Designing a minibinder against a Parcubacteria DeoR-type helix-turn-helix protein

The target, an HTH DeoR-type domain-containing protein from the Parcubacteria group: MPAPEPPQAATSAPAIPAPASTSSPQATHAARDLLVKARATIQDRKHKKLEKILEALTVKGKITNDEVEKLLHVSDATATRYLSALEKEGKIQQVGRTGKAVEYTRI

The starting binder, an 87-residue helical design: DEEELLNRIERALERYEKQIKKKDDDKKDREEDELLDKFEKKVDEVLDLLEIIQGGQQGAGTRRQYIRALRELLEILEELNDLINSQ

The site follows a target helix on which Ala31, Leu34, Leu35, Ala38 and Ile42 offer nonpolar surface among the basic Arg32, Arg39, Arg45 and Lys49. It extends to the His73 to Ser75 loop and to Arg81 and Tyr82. The binder meets it mainly with helices 1 and 2. All structures here are computed, and every verdict on binding is a prediction, not a measurement. Substitutions are always in the binder, and each mutant is compared with the parent, the best design so far.

The mutant p.Tyr16Gln/p.Val43Thr is predicted to bind worse. Tyr16 packs against target Thr41, whereas glutamine lies against target Arg45. Val43 sits on target Leu35 and Arg39, but threonine only grazes Leu35. Both substitutions trade nonpolar surface for polar groups, and either could be responsible.

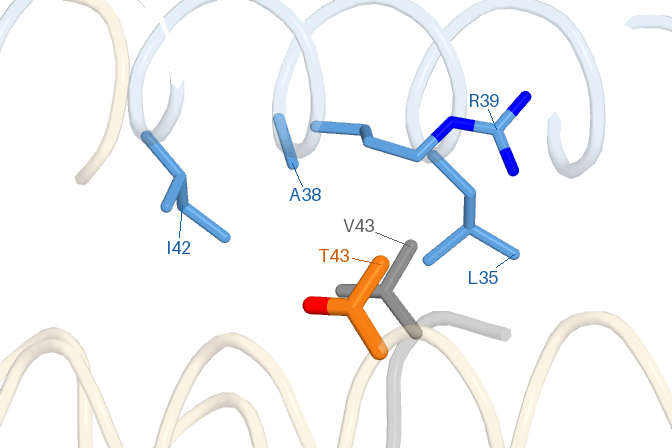
The p.Val43Thr substitution, with the old side chain gray, the new one orange, and target Leu35, Ala38, Arg39 and Ile42 blue. Dashes in these pictures mark polar contacts in a single prediction; some don't hold up in repeat predictions, and the text doesn't count them.

With p.Glu2Tyr/p.Leu50Met, predicted binding is about the same. Position 2 makes only glancing contact either way. Methionine, flexible and hydrophobic, rests on target Ala31 and Arg32 as Leu50 does, which probably explains the tolerance.

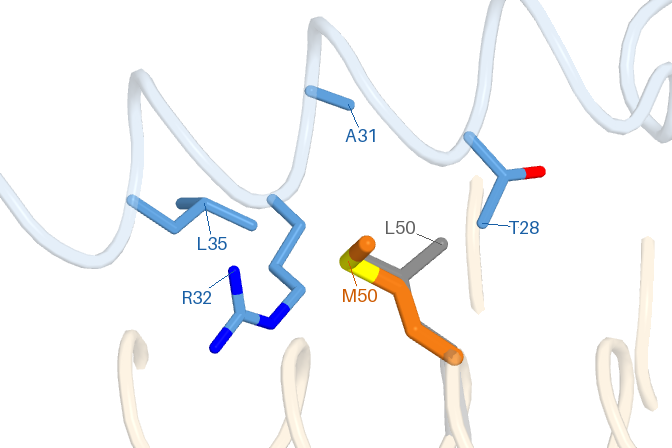
The p.Leu50Met substitution beside target Thr28, Ala31, Arg32 and Leu35.

The pair p.Glu10Ala/p.Lys23Arg is predicted to be neutral. Alanine keeps the contact Glu10 makes with target Leu34, suggesting that the carboxylate matters little there. In the binder's loop, Lys23 brushes target Arg45, and arginine puts a like charge near it without evident net cost.

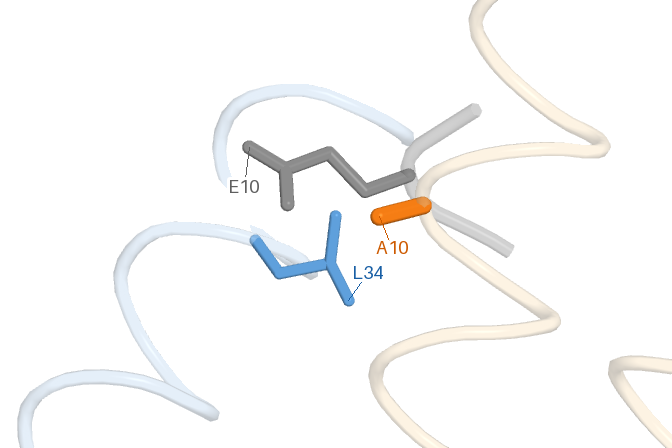
The p.Glu10Ala substitution next to target Leu34.

Predicted binding also holds steady for p.Arg30Ala/p.Val43Ser. Position 30 merely skims the target loop before and after. Serine gives up Val43's packing on target Leu35 and Arg39, while binder Leu70 picks up Leu35 and may compensate. Losing this valine is therefore tolerable in at least one setting.

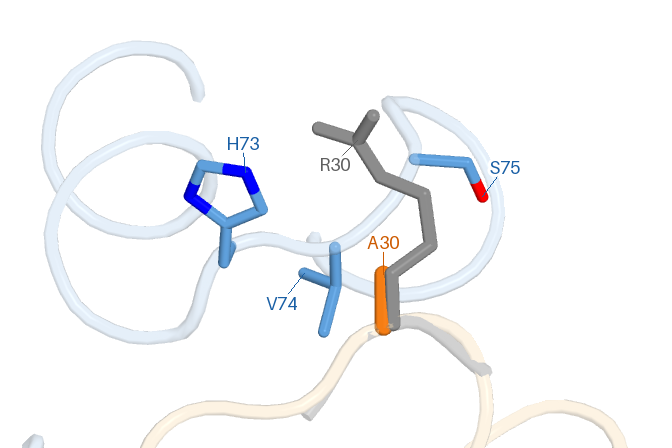
The p.Arg30Ala substitution near target His73, Val74 and Ser75.

The triple mutant p.Leu13Ile/p.Leu36Phe/p.Glu51Arg is predicted to bind about as well as the parent. Ile13 retains target Ala38 and Thr41 but loses Lys37. Phe36 covers target Ile42 and Arg45, like the leucine, and also reaches Lys46. Position 51 has no lasting contact in either form. Both contact positions seem to accept another hydrophobic shape.

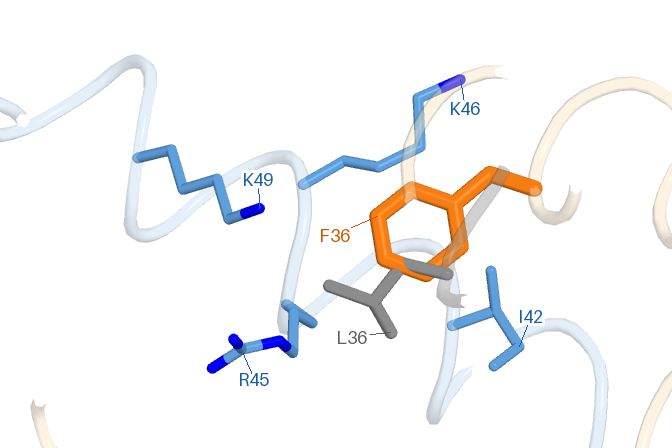
The p.Leu36Phe substitution among target Ile42, Arg45, Lys46 and Lys49.

For p.Glu17Gln/p.Gln54Ser, the predicted effect is neutral. Glutamine preserves Glu17's packing and hydrogen bond with target Thr41, neither of which requires a charge. At the end of helix 2, the short serine largely withdraws from target Thr28, so Gln54's contact there appears to be worth little.

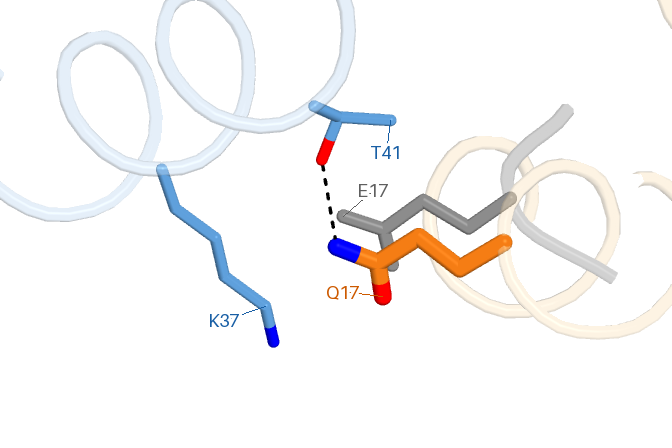
The p.Glu17Gln substitution with target Lys37 and Thr41.

The loop mutant p.Asp26Thr/p.Arg30Met leaves predicted binding essentially unchanged. Asp26 grazes target His73, and threonine adds only faint contacts with target Lys52 and Leu72. Met30 brushes target Ser75 as arginine does. These charges are probably too peripheral to matter.

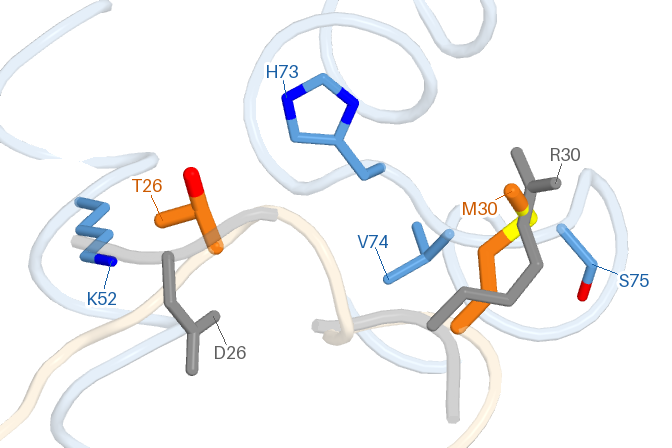
The p.Arg30Met and p.Asp26Thr substitutions near target Lys52, His73, Val74 and Ser75.

The combination p.Asp24Glu/p.Phe39Lys/p.Leu73Tyr is predicted to bind far worse, and no reliable complex emerges. In the parent, Asp24 has no stable contact, Phe39 packs on target Ile42, and Leu73 in helix 3 just reaches target Leu35. A charge in place of the phenyl ring is a plausible culprit, but the bulkier tyrosine could also disturb the fit.

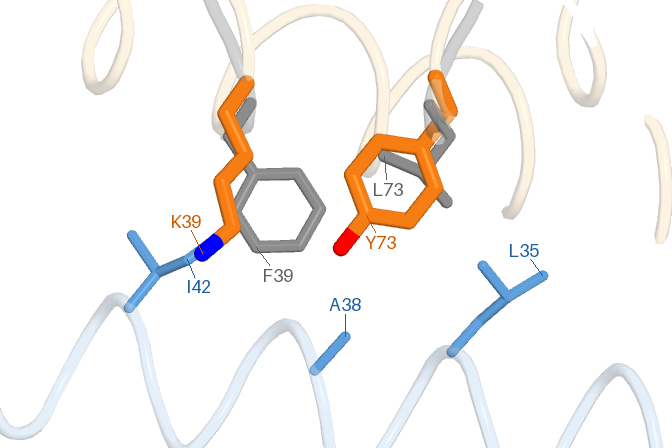
The p.Phe39Lys and p.Leu73Tyr substitutions with target Leu35, Ala38 and Ile42.

Next, p.Asp26Glu/p.Leu83Val is predicted to be neutral. Position 26 loses its faint contact with target His73, and position 83 stays off the interface. The salt bridge from binder Asp25 to target Lys52 also disappears, suggesting it is dispensable.

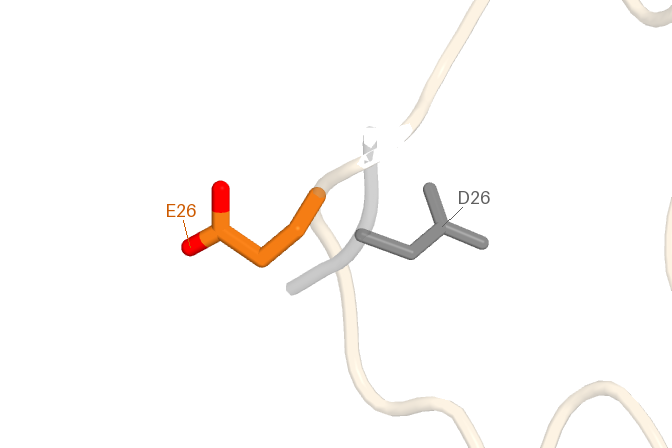
The p.Asp26Glu substitution, with no target residue close enough to draw.

Little changes in predicted binding with p.Ile9Val/p.Glu17Asp. Valine still packs on target Leu34, as Ile9 does. The shorter aspartate loses the hydrogen bond to target Thr41 and sits near the like charge of target Asp44, so that bond does not look essential.

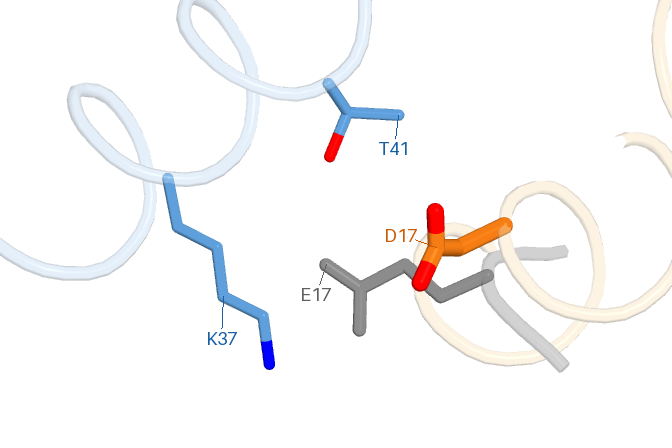
The p.Glu17Asp substitution beside target Lys37 and Thr41.

The mutant p.Asp29Asn/p.Asp37His/p.Glu72Arg is predicted to bind better and becomes the parent. Asp29 loosely borders several target residues, and asparagine stays near only Lys49. Asp37's salt bridge with target Arg81 gives way to a histidine that both hydrogen-bonds to and packs against it. Position 72 makes no steady contact. A ring suits arginine's flat guanidinium group, which may help, but the contributions cannot be separated.

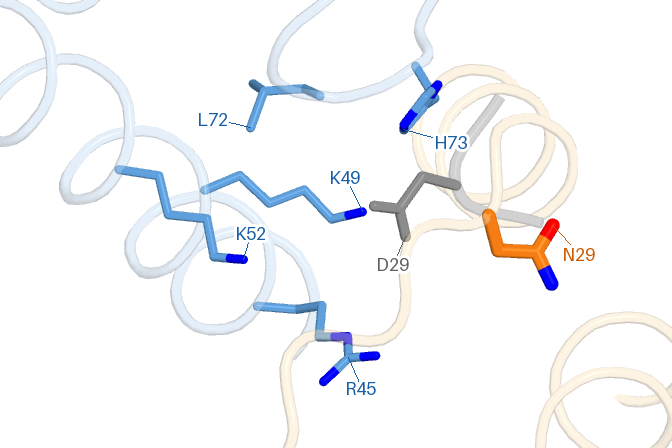
The p.Asp29Asn substitution near target Arg45, Lys49, Lys52, Leu72 and His73.

On this new parent, p.Ile9Tyr/p.Glu17Ser is predicted to be deleterious. Tyrosine keeps Ile9's contact with target Leu34, while serine scarcely reaches target Thr41, and binder Leu47 loses target Arg32. Since Asp17 gave up the Thr41 bond without penalty, the bulk at position 9 is a reasonable, unproven suspect.

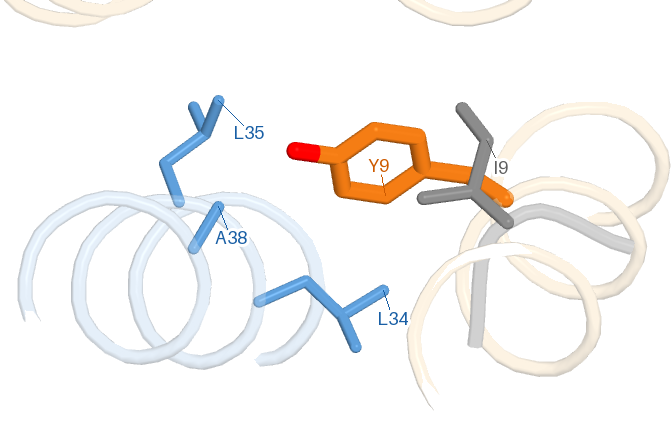
The p.Ile9Tyr substitution with target Leu34, Leu35 and Ala38.

The charge reversals p.Glu17Arg/p.Glu34Arg are predicted to be neutral. Arg17 maintains the packing and hydrogen bond with target Thr41, and lies against target Lys37 despite their like charges. Arg34 forfeits the glutamate's hydrogen bond to target Ser75. New bonds, including binder Glu14 to target Lys37 and binder Asn29 to target Lys49, may offset this.

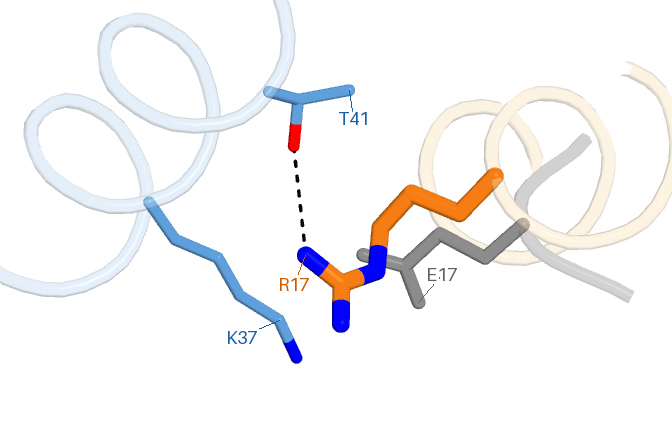
The p.Glu17Arg substitution beside target Lys37 and Thr41.

With p.Phe39Gln/p.Leu47Arg, predicted binding is far worse and the binder has no credible placement. In the parent, Phe39 covers target Ala38 and Ile42, and Leu47 covers target Arg32 and Leu35. Both replacements likely spoil hydrophobic packing, and Arg47 would bring positive charge into an already basic region.

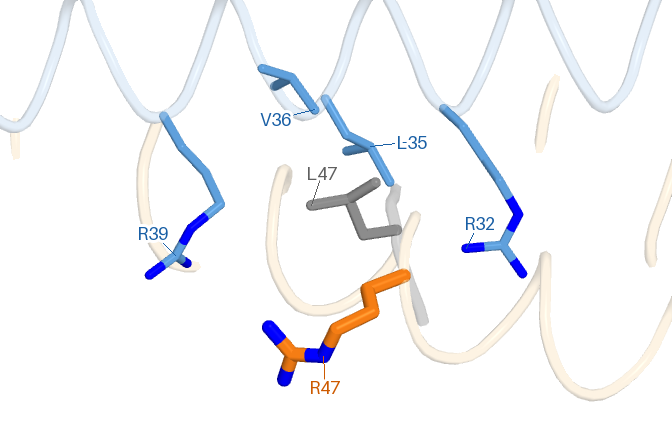
The p.Leu47Arg substitution among target Arg32, Leu35, Val36 and Arg39.

The pair p.Gln54Leu/p.Asn81Met is predicted to be beneficial and is carried forward. Where glutamine packs only on target Thr28, leucine also engages His29 and Arg32. Binder Leu73 settles on target Leu35, although helix 1 loses some packing. Position 81 stays away from the target, so the extended nonpolar face of helix 2 is the likelier, though not isolated, cause.

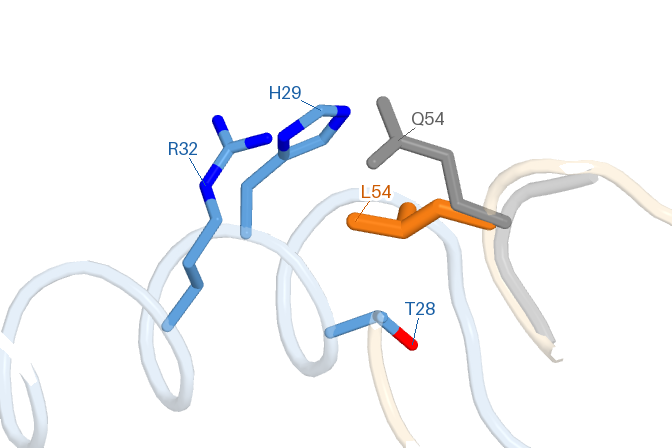
The p.Gln54Leu substitution with target Thr28, His29 and Arg32, the old binder superposed on the new pose.

The mutant p.Ile20Ala/p.Glu78Arg is predicted to bind better, making it the next parent. Alanine abandons Ile20's packing on target Arg45, and position 78 has no steady contact before or after. Elsewhere, binder Glu2 gains target Ala27 and binder Leu47 gains target Val36, while helix 1 loses hydrogen bonds to target Thr41 and Arg45. The binder may reseat slightly, but the contacts do not clearly explain the gain.

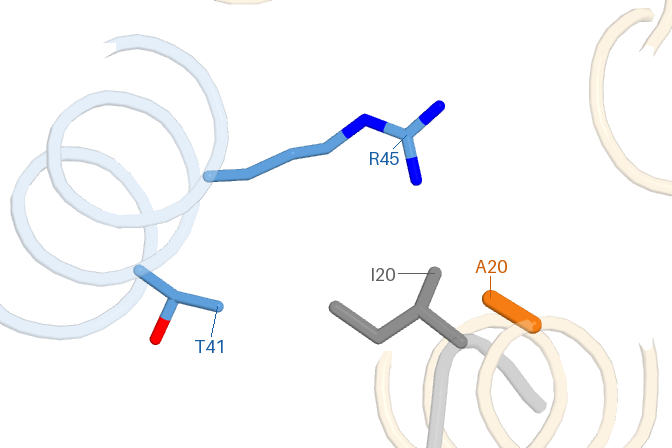
The p.Ile20Ala substitution near target Thr41 and Arg45.

For p.Phe39His/p.Leu50Tyr, the prediction is far worse binding. Histidine still packs on target Ile42. Tyrosine keeps Leu50's contacts with target Ala31 and Arg32 and adds packing and a backbone hydrogen bond at Thr28, yet binder Val43 loses target Leu35. The larger ring may displace helix 2, or histidine may be too polar, as every polar replacement of Phe39 accompanies a large predicted loss.

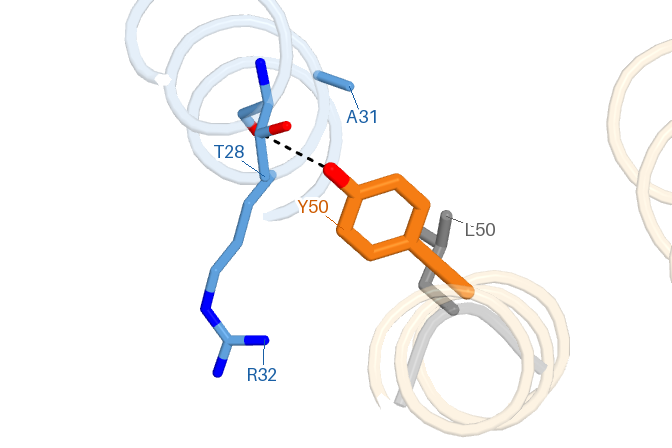
The p.Leu50Tyr substitution with target Thr28, Ala31 and Arg32, the old binder superposed on the new pose.

The combination p.Glu17Lys/p.Glu40Asp/p.Leu54Pro is predicted to be strongly deleterious. Lys17 packs on target Thr41, which the glutamate now only brushes. Asp40 swaps Glu40's packing on target Ile42 and hydrogen bond to Gln43 for a salt bridge with Arg39. Proline loses Leu54's hold on target Thr28, His29 and Arg32 and may distort the helix end. Since position 17 has accepted arginine, the helix 2 changes are likelier causes.

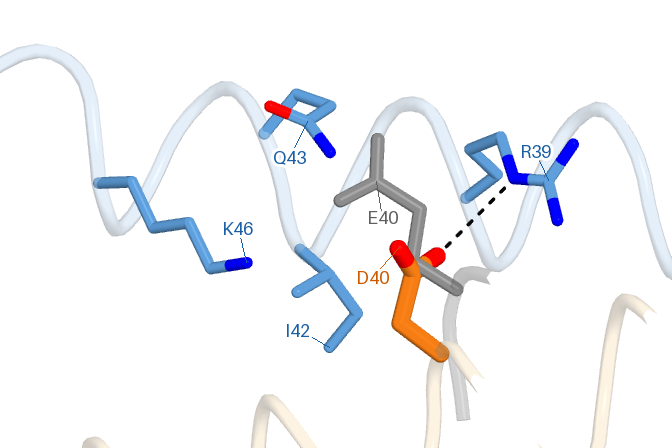
The p.Glu40Asp substitution among target Arg39, Ile42, Gln43 and Lys46.

The mutant p.Asp33Ile/p.His37Trp is predicted to bind far worse, with no dependable model of the complex. In the parent, Asp33 forms salt bridges with target Arg45 and Lys49 and packs on Val74, while His37 rests on target Arg81. Isoleucine cannot pair with those charges, and tryptophan may be too large for its place.

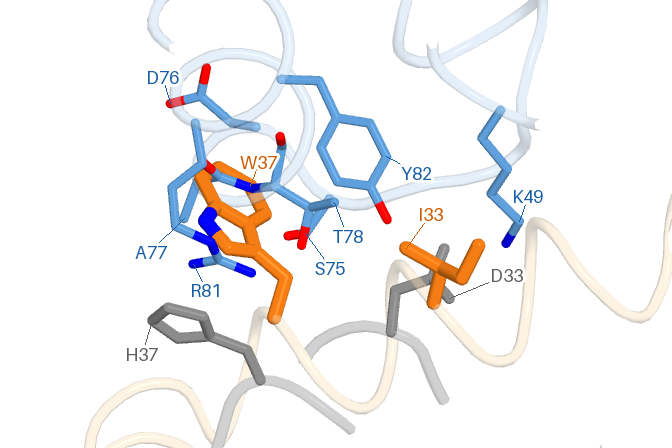
The p.Asp33Ile and p.His37Trp substitutions near target Lys49, Ser75, Arg81 and Tyr82, the mutant superposed on the parent's pose.

The best design overall carries p.Ile20Ala/p.Asp29Asn/p.Asp37His/p.Gln54Leu/p.Glu72Arg/p.Glu78Arg/p.Asn81Met. It has a confidently modelled interface and is predicted to bind far better than the starting design.

Its sequence: DEEELLNRIERALERYEKQAKKKDDDKKNREEDELLHKFEKKVDEVLDLLEIILGGQQGAGTRRQYIRALRRLLEILRELMDLINSQ

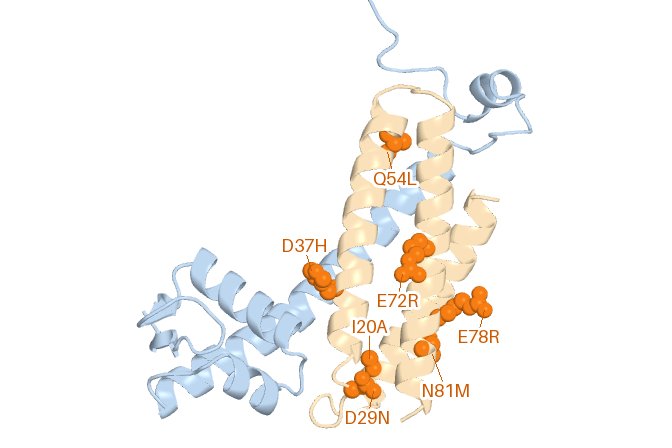
The whole final complex, with the target pale blue, the binder pale orange and side chains that differ from the start as orange spheres.

Against this target, the predictions favor a continuous nonpolar face on binder helix 2. Leu36 and Phe39 cover target Ile42, while Val43, Val46 and Leu47 cover target Leu35, assisted by Leu73 from helix 3. Binder Leu50 and Leu54 extend this face over target Thr28 to Arg32. Phenylalanine is tolerated at position 36 and methionine at 50.

They also favor acidic binder residues facing the basic rim: Glu32 and Asp33 toward target Arg45, with Asp33 also reaching Lys49, and Asp44 toward target Arg39. Binder Glu40 spans target Ile42 and Gln43, and the modest ring of His37 lies against target Arg81. Binder positions 10, 17, 26 and 30 appear permissive.

The substitutions to avoid, judging from mutants that each carry several changes, are polar or charged residues at binder positions 39 and 47, large rings at 9, 37, 50 and 73, a shorter acid at 40, loss of the acid at 33, and proline at 54.